# Minibinder design review: erythromycin 3''-O-methyltransferase

The target is erythromycin 3''-O-methyltransferase from *Kiritimatiella glycovorans*.

Target sequence: MGCTLKRNREIRDWLDHSGPAFLRELGVKEGDTVLDFGCGIGSYAIPAARVTGEKGRVLAVDRSGIHLRSVRSRARRANLEDRMEFVKTGGEEHLDRFESDSCDVVLVFDVLQHLGDWAGFLSAVSRVLVPHGLLLVNPSIDSHPGKVDIDKLAETLDAAGFGENGRTRRRLMHYKHMTEDTVFVYGRV

Starting binder: MRERRILLRARRYRFRRGDRVYSLEVSVLRLDSGRIIRRADATVVDLRTGDRDEYIGNARRILALLR

Here is the predicted structure of the unmutated complex.
């Protein structure tokens, strides 16, 4: 079995099976509205759409039109497009279009190093999450060591009204490869 | 098996609200199952910053995001 065939099977398994299981274990539920901020090629948006089901919704947000075309293509092939919205935004940190208390879950995976204003962004995330809503963060501390100041992040999250519920080192998809990294679990207080 | 979609009708709208210009296409599609869906493809240009945002999805949900 060649490396390309093995990688493609790992990606398909992630999108179809282990990714949905990963999100369920972290607290994503059927019927949830999930906002995937910085969704990339859909490594979390597609699994989230499988978990949330027909009564749920996924908002796939990214600054790259190329990324969003890839996510939409994957969603169509999996018959998930009808439960997803695709949002390309150049002003990613404000979330002004999203109603307060409208999302059950926000995913912030491998994107914080690209943001210039964490306080503004995390305040916006707090606003769009329902009371006690779930924030899952992958600051990529294992994949990109030193790129994100974890102490500053923790202070900023606390100031934005989030309580940390835990950190867990998990095998997860990073771009097109399985790796290990740490997921930080927060609840809106 | 991917579900095919047949375009039945499309309407385009363009309007301005404050400093933002909206371009919206709403499409009516028939699925292989015979079900009819409405999809929206919208672009919003913020005249203050030049930012160009795009929204694609269910028409009702996209219109709610744009209000």
């Amino acid at each position: 079995m060649g490396c390309t065939l093995k990688r493609n099977r790992e990606i398909r398994d992630w999108l179809d099976h282990s990714g949905p299981a990963f999100l369920r274990e972290l607290g994503v539920k059927e019927g949830d509205t999930v906002l995937d901020f910085g969704c990339g090629i859909g490594s979390y948006a597609i699994p989230a759409a499988r978990v949330t089901g027909e009564k749920g919704r996924v908002l796939a947000v990214d600054r790259s039109g190329i990324h969003l075309r890839s996510v939409r293509s994957r969603a169509r092939r999996a018959n998930l497009e009808d439960r997803m919205e695709f949002v390309k935004t150049g002003g990613e940190e404000h979330l002004d279009r999203f109603e307060s208390d409208s999302c059950d879950v926000v995913l912030v995976f491998d994107v914080l190093q690209h943001l210039g204003d964490w306080a503004g962004f995390l305040s916006a995330v707090s606003r769009v999450l329902v009371p006690h809503g779930l924030l899952l963060v992958n600051p990529s501390i294992d994949s990109h060591p030193g790129k994100v100041d974890i102490d500053k992040l923790a202070e900023t999250l606390d100031a934005a009204g989030f309580g940390e519920n835990g950190r867990t080192r998990r095998r997860l998809m990073h771009y097109k490869h399985m790796t290990e990294d740490t997921v930080f679990v927060y609840g809106r207080v | 098996m991917r579900e095919r979609r047949i375009l039945l009708r499309a309407r385009r709208y363009r309007f301005r609200r404050g400093d933002r210009v909206y371009s919206l296409e709403v499409s009516v599609l028939r699925l292989d199952s015979g079900r009819i869906i409405r999809r929206a493809d919208a672009t919003v240009v913020d005249l203050r910053t030049g930012d160009r945002d795009e929204y694609i999805g269910n028409a009702r949900r996209i219109l709610a995001l744009l209000r």

All structures and effects on binding described here are computational predictions, not measurements.

## Step 1: Y22F/N58P

When Y22F/N58P was introduced into the starting design, predicted binding weakened sharply, and no reliable complex emerged. Binder Tyr22, on strand 2, had hydrogen-bonded to target Arg97, and phenylalanine lacks its hydroxyl. Asn58, on strand 4, had bonded through its backbone to target Glu85, an arrangement proline could distort.

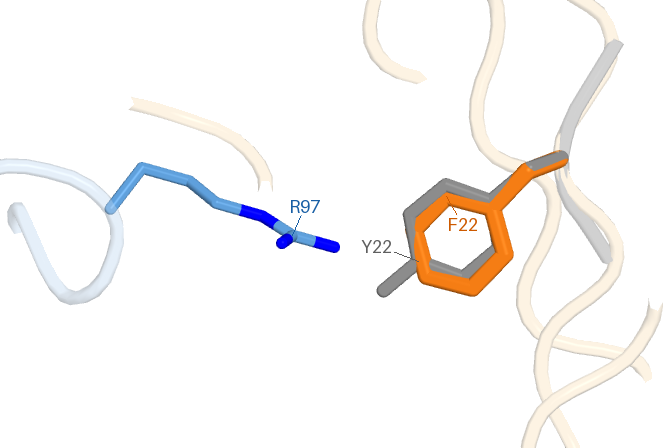
Y22F overlaid on the earlier pose near target Arg97, with the old side chain gray, the new one orange and target residues blue. The close-ups each come from a single predicted structure, whose polar contacts are dashed; the text follows the consensus of the predictions, so the two can differ.

## Step 2: V44I/L66Q

V44I/L66Q was a large predicted loss for binding, leaving the docking uncertain. Val44 on strand 3 had only grazed target Arg97, and Leu66 in the helix had bonded to it through the backbone. Glutamine could keep such a bond, so the contacts do not explain the loss.

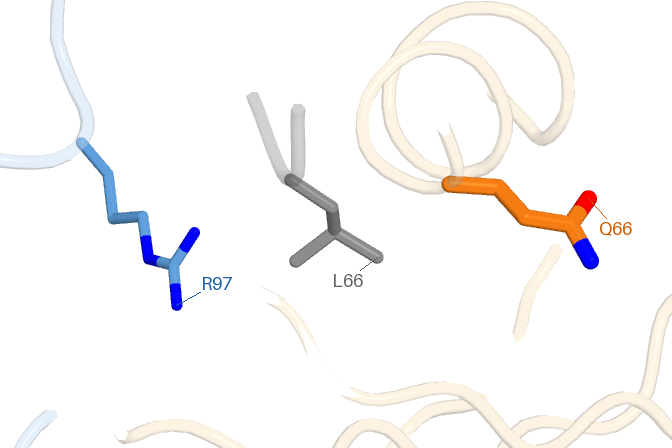
L66Q overlaid on the earlier pose near target Arg97.

## Step 3: R5M/E54D/R67E

Carrying R5M/E54D/R67E, the binder was severely impaired in modelled binding and had no convincing placement. Arg5 and Arg67 had formed salt bridges with target Glu81 and Glu99, and losing both positive charges may have been costly. Glu54, whose backbone paired with target Lys88 while its side chain lay against it, was also shortened.

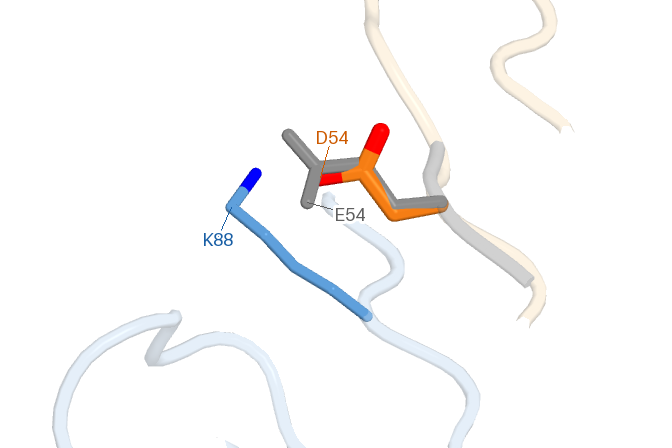
E54D overlaid on the earlier pose near target Lys88.

## Step 4: E3G/R39E/I62F

The binder was altered by E3G/R39E/I62F, and its predicted grip loosened greatly, with no dependable pose. Arg39 on strand 3 had bridged target Glu81 and Asp82, which would probably repel a glutamate. The other edits added flexibility where Glu3's backbone bonded to target Asn79, and bulk where Ile62 rested on target Glu85.

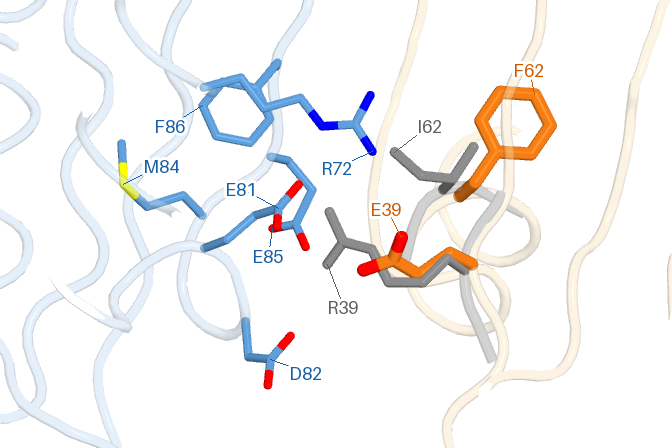
R39E and I62F overlaid on the earlier pose near target Arg72, Glu81, Asp82 and Glu85.

## Step 5: R35H/R67I

With R35H/R67I introduced, predicted binding fell steeply and the complex was poorly defined. Binder Arg35 and Arg67 had formed salt bridges with target Asp82 and Glu99. Histidine is shorter and mostly neutral, and isoleucine is nonpolar, so both pairings were probably forfeited.

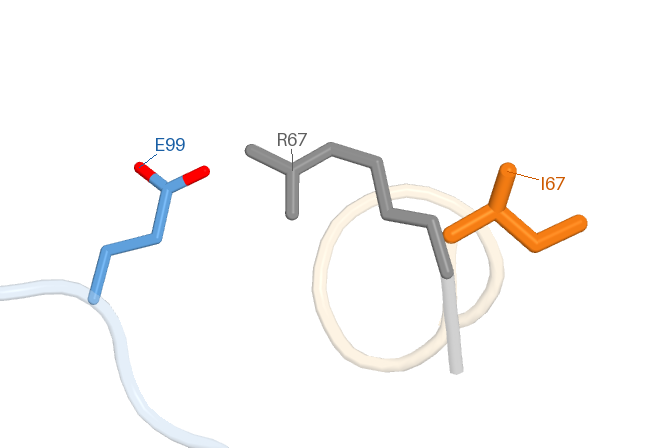
R67I near target Glu99.

## Step 6: D51L/Y55R/G57A

D51L/Y55R/G57A was a major computed loss, without a trustworthy pose. All three positions lie on strand 4, where Asp51 and Gly57 had made only marginal contact. Tyr55 had rested against target Val87 and Arg97, so arginine there plausibly traded ring packing for charge repulsion.

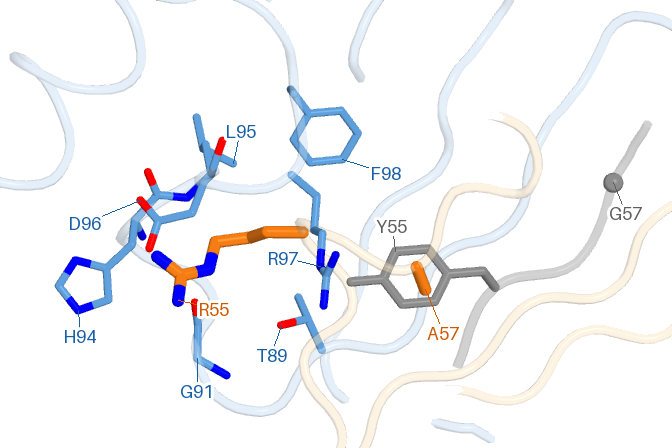
Y55R and G57A overlaid on the earlier pose near target Thr89, Arg97 and Phe98.

## Step 7: R2P/V28T

Carrying R2P/V28T, the binder was improved in predicted binding and became the best design so far. Pro2, in the N-terminal loop, lay against target Arg76 and Arg77 just as Arg2 had. Position 28 on strand 2 had no consistent target contact before or after. The contacts leave the gain unexplained, though removing a positive charge beside two arginines, or stiffening the loop, may have helped.

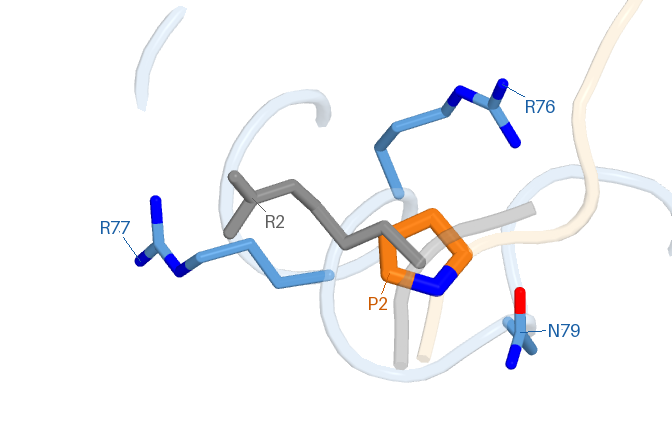
R2P near target Arg76, Arg77 and Asn79.

## Step 8: R52A/D53A/R61H

R52A/D53A/R61H greatly loosened the modelled grip, and no clear binding mode remained. Arg52 had bonded to target Lys88 through its backbone, which alanine retains. However, Asp53 had hydrogen-bonded to target Thr89 and Gly90, and Arg61 in the helix had formed a salt bridge with target Glu85. Losing those polar side chains is a plausible cause.

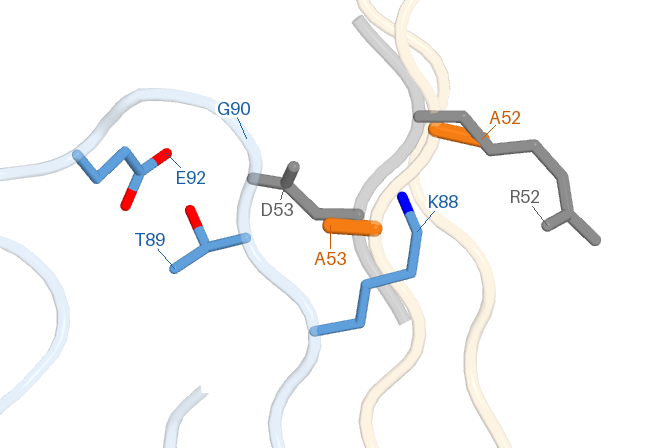
R52A and D53A overlaid on the earlier pose near target Lys88, Thr89, Gly90 and Glu92.

## Step 9: D51N/I56Y

When D51N/I56Y was introduced into the best design so far, predicted binding improved, and both edits were kept. Tyr56 preserved isoleucine's backbone pairing with target Phe86 and its packing against target Arg72 and Phe86. It also reached target Glu81 and hydrogen-bonded to Arg72. Binder Arg39 exchanged its salt bridge to Glu81 for a bond to that residue's backbone.

Position 51 made no lasting contact in either form. Tyrosine's longer, polar-tipped side chain therefore seems the likelier contributor, although it was not tested alone.

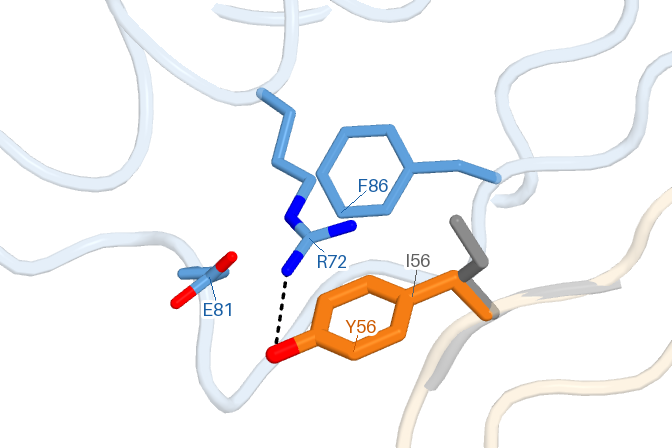
I56Y near target Arg72, Glu81 and Phe86.

## Step 10: E3H/R5S/Y56T

E3H/R5S/Y56T was a heavy predicted loss, with the binder's position unresolved. Glu3 had made backbone bonds to target Arg76 and Asn79, and Arg5 had bridged target Glu81 and Asp82. Serine cannot supply that charge, and threonine is probably too small to cover target Arg72 and Phe86 as Tyr56 had.

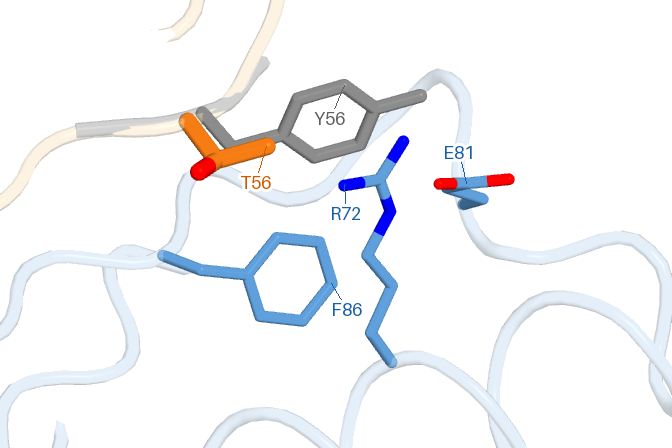
Y56T near target Arg72, Glu81 and Phe86.

## Step 11: R39Y/D53E/Y56I

Carrying R39Y/D53E/Y56I, the binder was impaired in predicted binding relative to the best design so far. Tyr39 hydrogen-bonded to target Glu81 but lacked arginine's salt bridge to Asp82. Glu53 left target Thr89 for a salt bridge with Arg97. Ile56 stayed paired with target Phe86 but lost the Arg72 hydrogen bond and Glu81 packing.

Elsewhere, Glu3's bond to target Arg76 and Glu54's packing on target Lys88 disappeared. The new salt bridge apparently did not offset these losses.

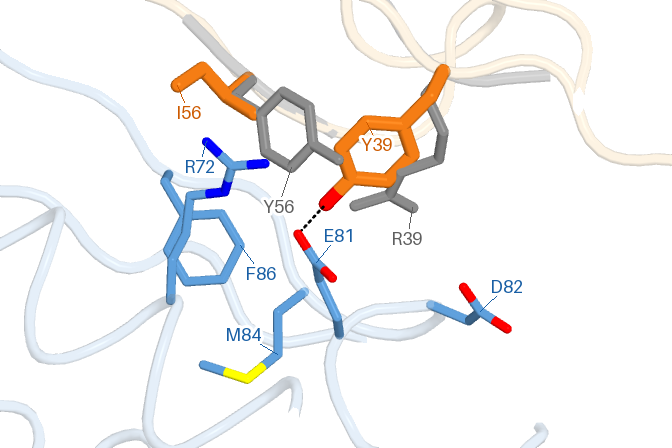
Y56I and R39Y near target Arg72, Glu81, Asp82 and Phe86.

## Step 12: L24I/D41F/N58R

The binder was altered by L24I/D41F/N58R, which tightened its predicted grip and gave a new best design so far. Arg58 settled against target Asp82, giving up Asn58's backbone bond to target Glu85. Neither Ile24 nor Phe41 touched the target consistently, though Asp41 had brushed target Arg72. Binder Met1, Arg39 and Leu66 also lost hydrogen bonds.

The contacts thus explain little of the gain. A positive charge near the acidic patch may have helped, as may replacing Asp41 with a residue better suited to a strand.

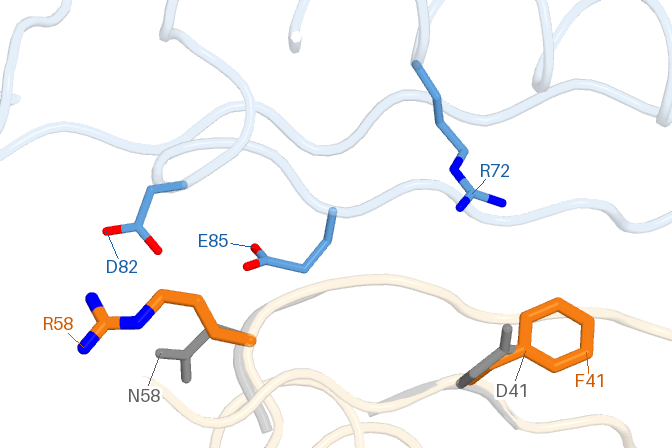
N58R and D41F near target Arg72, Asp82 and Glu85.

## Step 13: M1Q/Y55S

With M1Q/Y55S introduced, modelled binding weakened greatly. Position 1 remained in glancing contact with target Arg77 and Asn79. Ser55 still touched target Val87 but lost tyrosine's packing and hydrogen bond to Arg97, and binder Tyr22 lost its bond to Arg97 too. This suggests that the Tyr55 ring helped hold that arginine for both tyrosines.

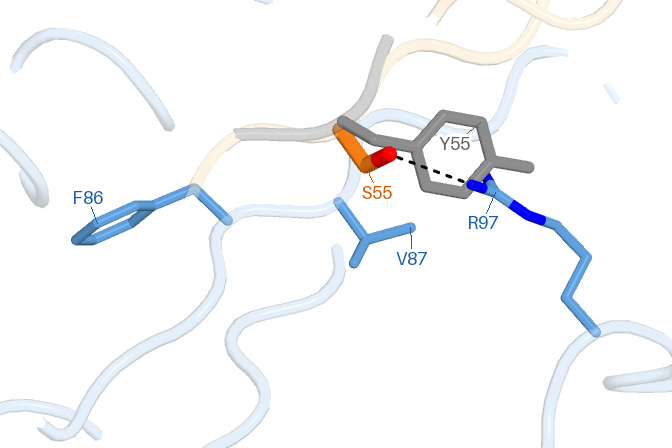
Y55S near target Phe86, Val87 and Arg97.

## Step 14: R35E/E54Q

R35E/E54Q was a large computed loss for binding and yielded no credible pose. Glu35 put a negative charge where arginine had paired with target Asp82, probably turning attraction into repulsion. Gln54 kept glutamate's length but removed its charge beside target Lys88.

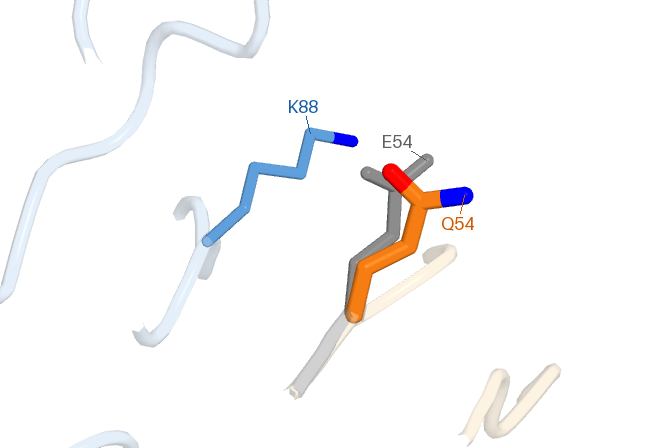
E54Q overlaid on the earlier pose near target Lys88.

## Step 15: E54D/Y56F

Carrying E54D/Y56F, the binder was strongly impaired in predicted binding, although most contacts survived. Asp54 kept its pairing and packing with target Lys88. Phe56 kept its contacts with target Arg72 and Phe86 but lost Glu81, to which Tyr56 had by then been hydrogen-bonding.

The missing hydroxyl may have mattered, but isoleucine also lacks one and accompanied a smaller loss in step 11. Aspartate, a poor strand former, may share responsibility.

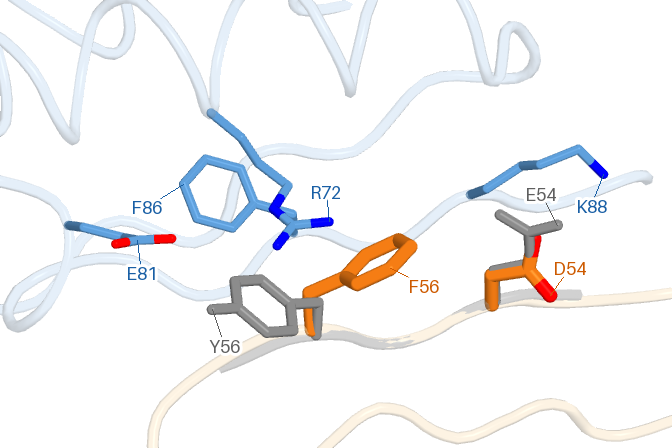
Y56F and E54D near target Arg72, Glu81, Phe86 and Lys88.

## Step 16: M1K/Y56N/I62R

M1K/Y56N/I62R loosened the predicted grip drastically, leaving no settled arrangement. Asparagine removed the Tyr56 ring that had lain across target Arg72, Glu81 and Phe86, a likely cost. Lys1 added positive charge near target Arg77, and Arg62 replaced a compact helix side chain resting on target Glu85.

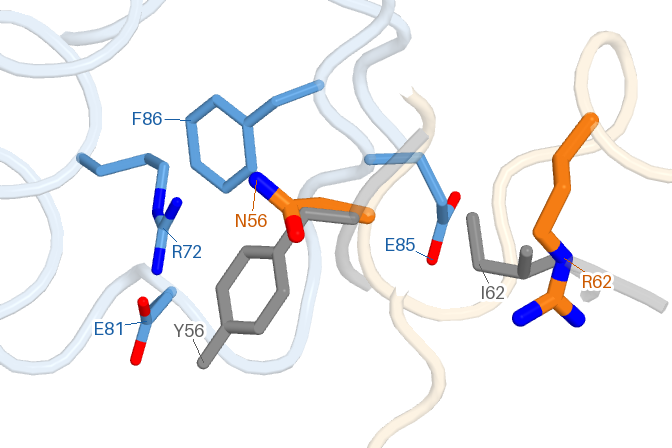
Y56N and I62R overlaid on the earlier pose near target Arg72, Glu81, Glu85 and Phe86.

## The final design and what the target favors

The best design overall came from step 12 and carried R2P/L24I/V28T/D41F/D51N/I56Y/N58R. It was predicted to bind far better than the start, with a confidently modelled interface.

Final binder: MPERRILLRARRYRFRRGDRVYSIEVSTLRLDSGRIIRRAFATVVDLRTGNRDEYYGRARRILALLR

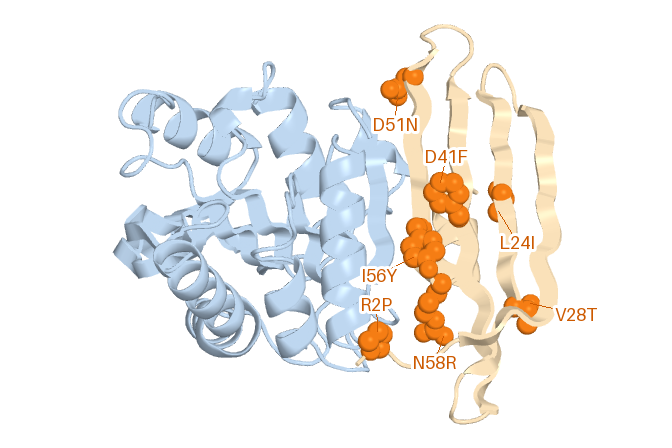
The final complex, with the target pale blue, the binder pale orange and side chains that differ from the start as orange spheres.

Every step combined edits, so preferences at single positions are inferences. The predictions favor an interface built on binder strand 4, with positions 54 and 56 pairing with the backbone of target Lys88 and Phe86. Along that strand they favor Asp53 against target Thr89, Glu54 beside target Lys88, and tyrosines at 55 and 56. Tyr55 works with binder Tyr22 to engage target Arg97, while Tyr56 spans target Arg72, Glu81 and Phe86.

Around this core, they favor binder arginines at 5, 35, 39 and 58 facing target Glu81 and Asp82, at 61 near target Glu85, and at 67 opposite target Glu99. Nonpolar side chains supply packing: Pro2 against target Arg76 and Arg77, Ile62 against target Glu85, and Leu65 against target Phe98.

The predictions argue against acidic residues facing the target's acidic patch, small replacements for Tyr55 or Tyr56, and proline in strand 4. Even conservative edits at 54 and 56 deserve caution, since they accompanied large predicted losses.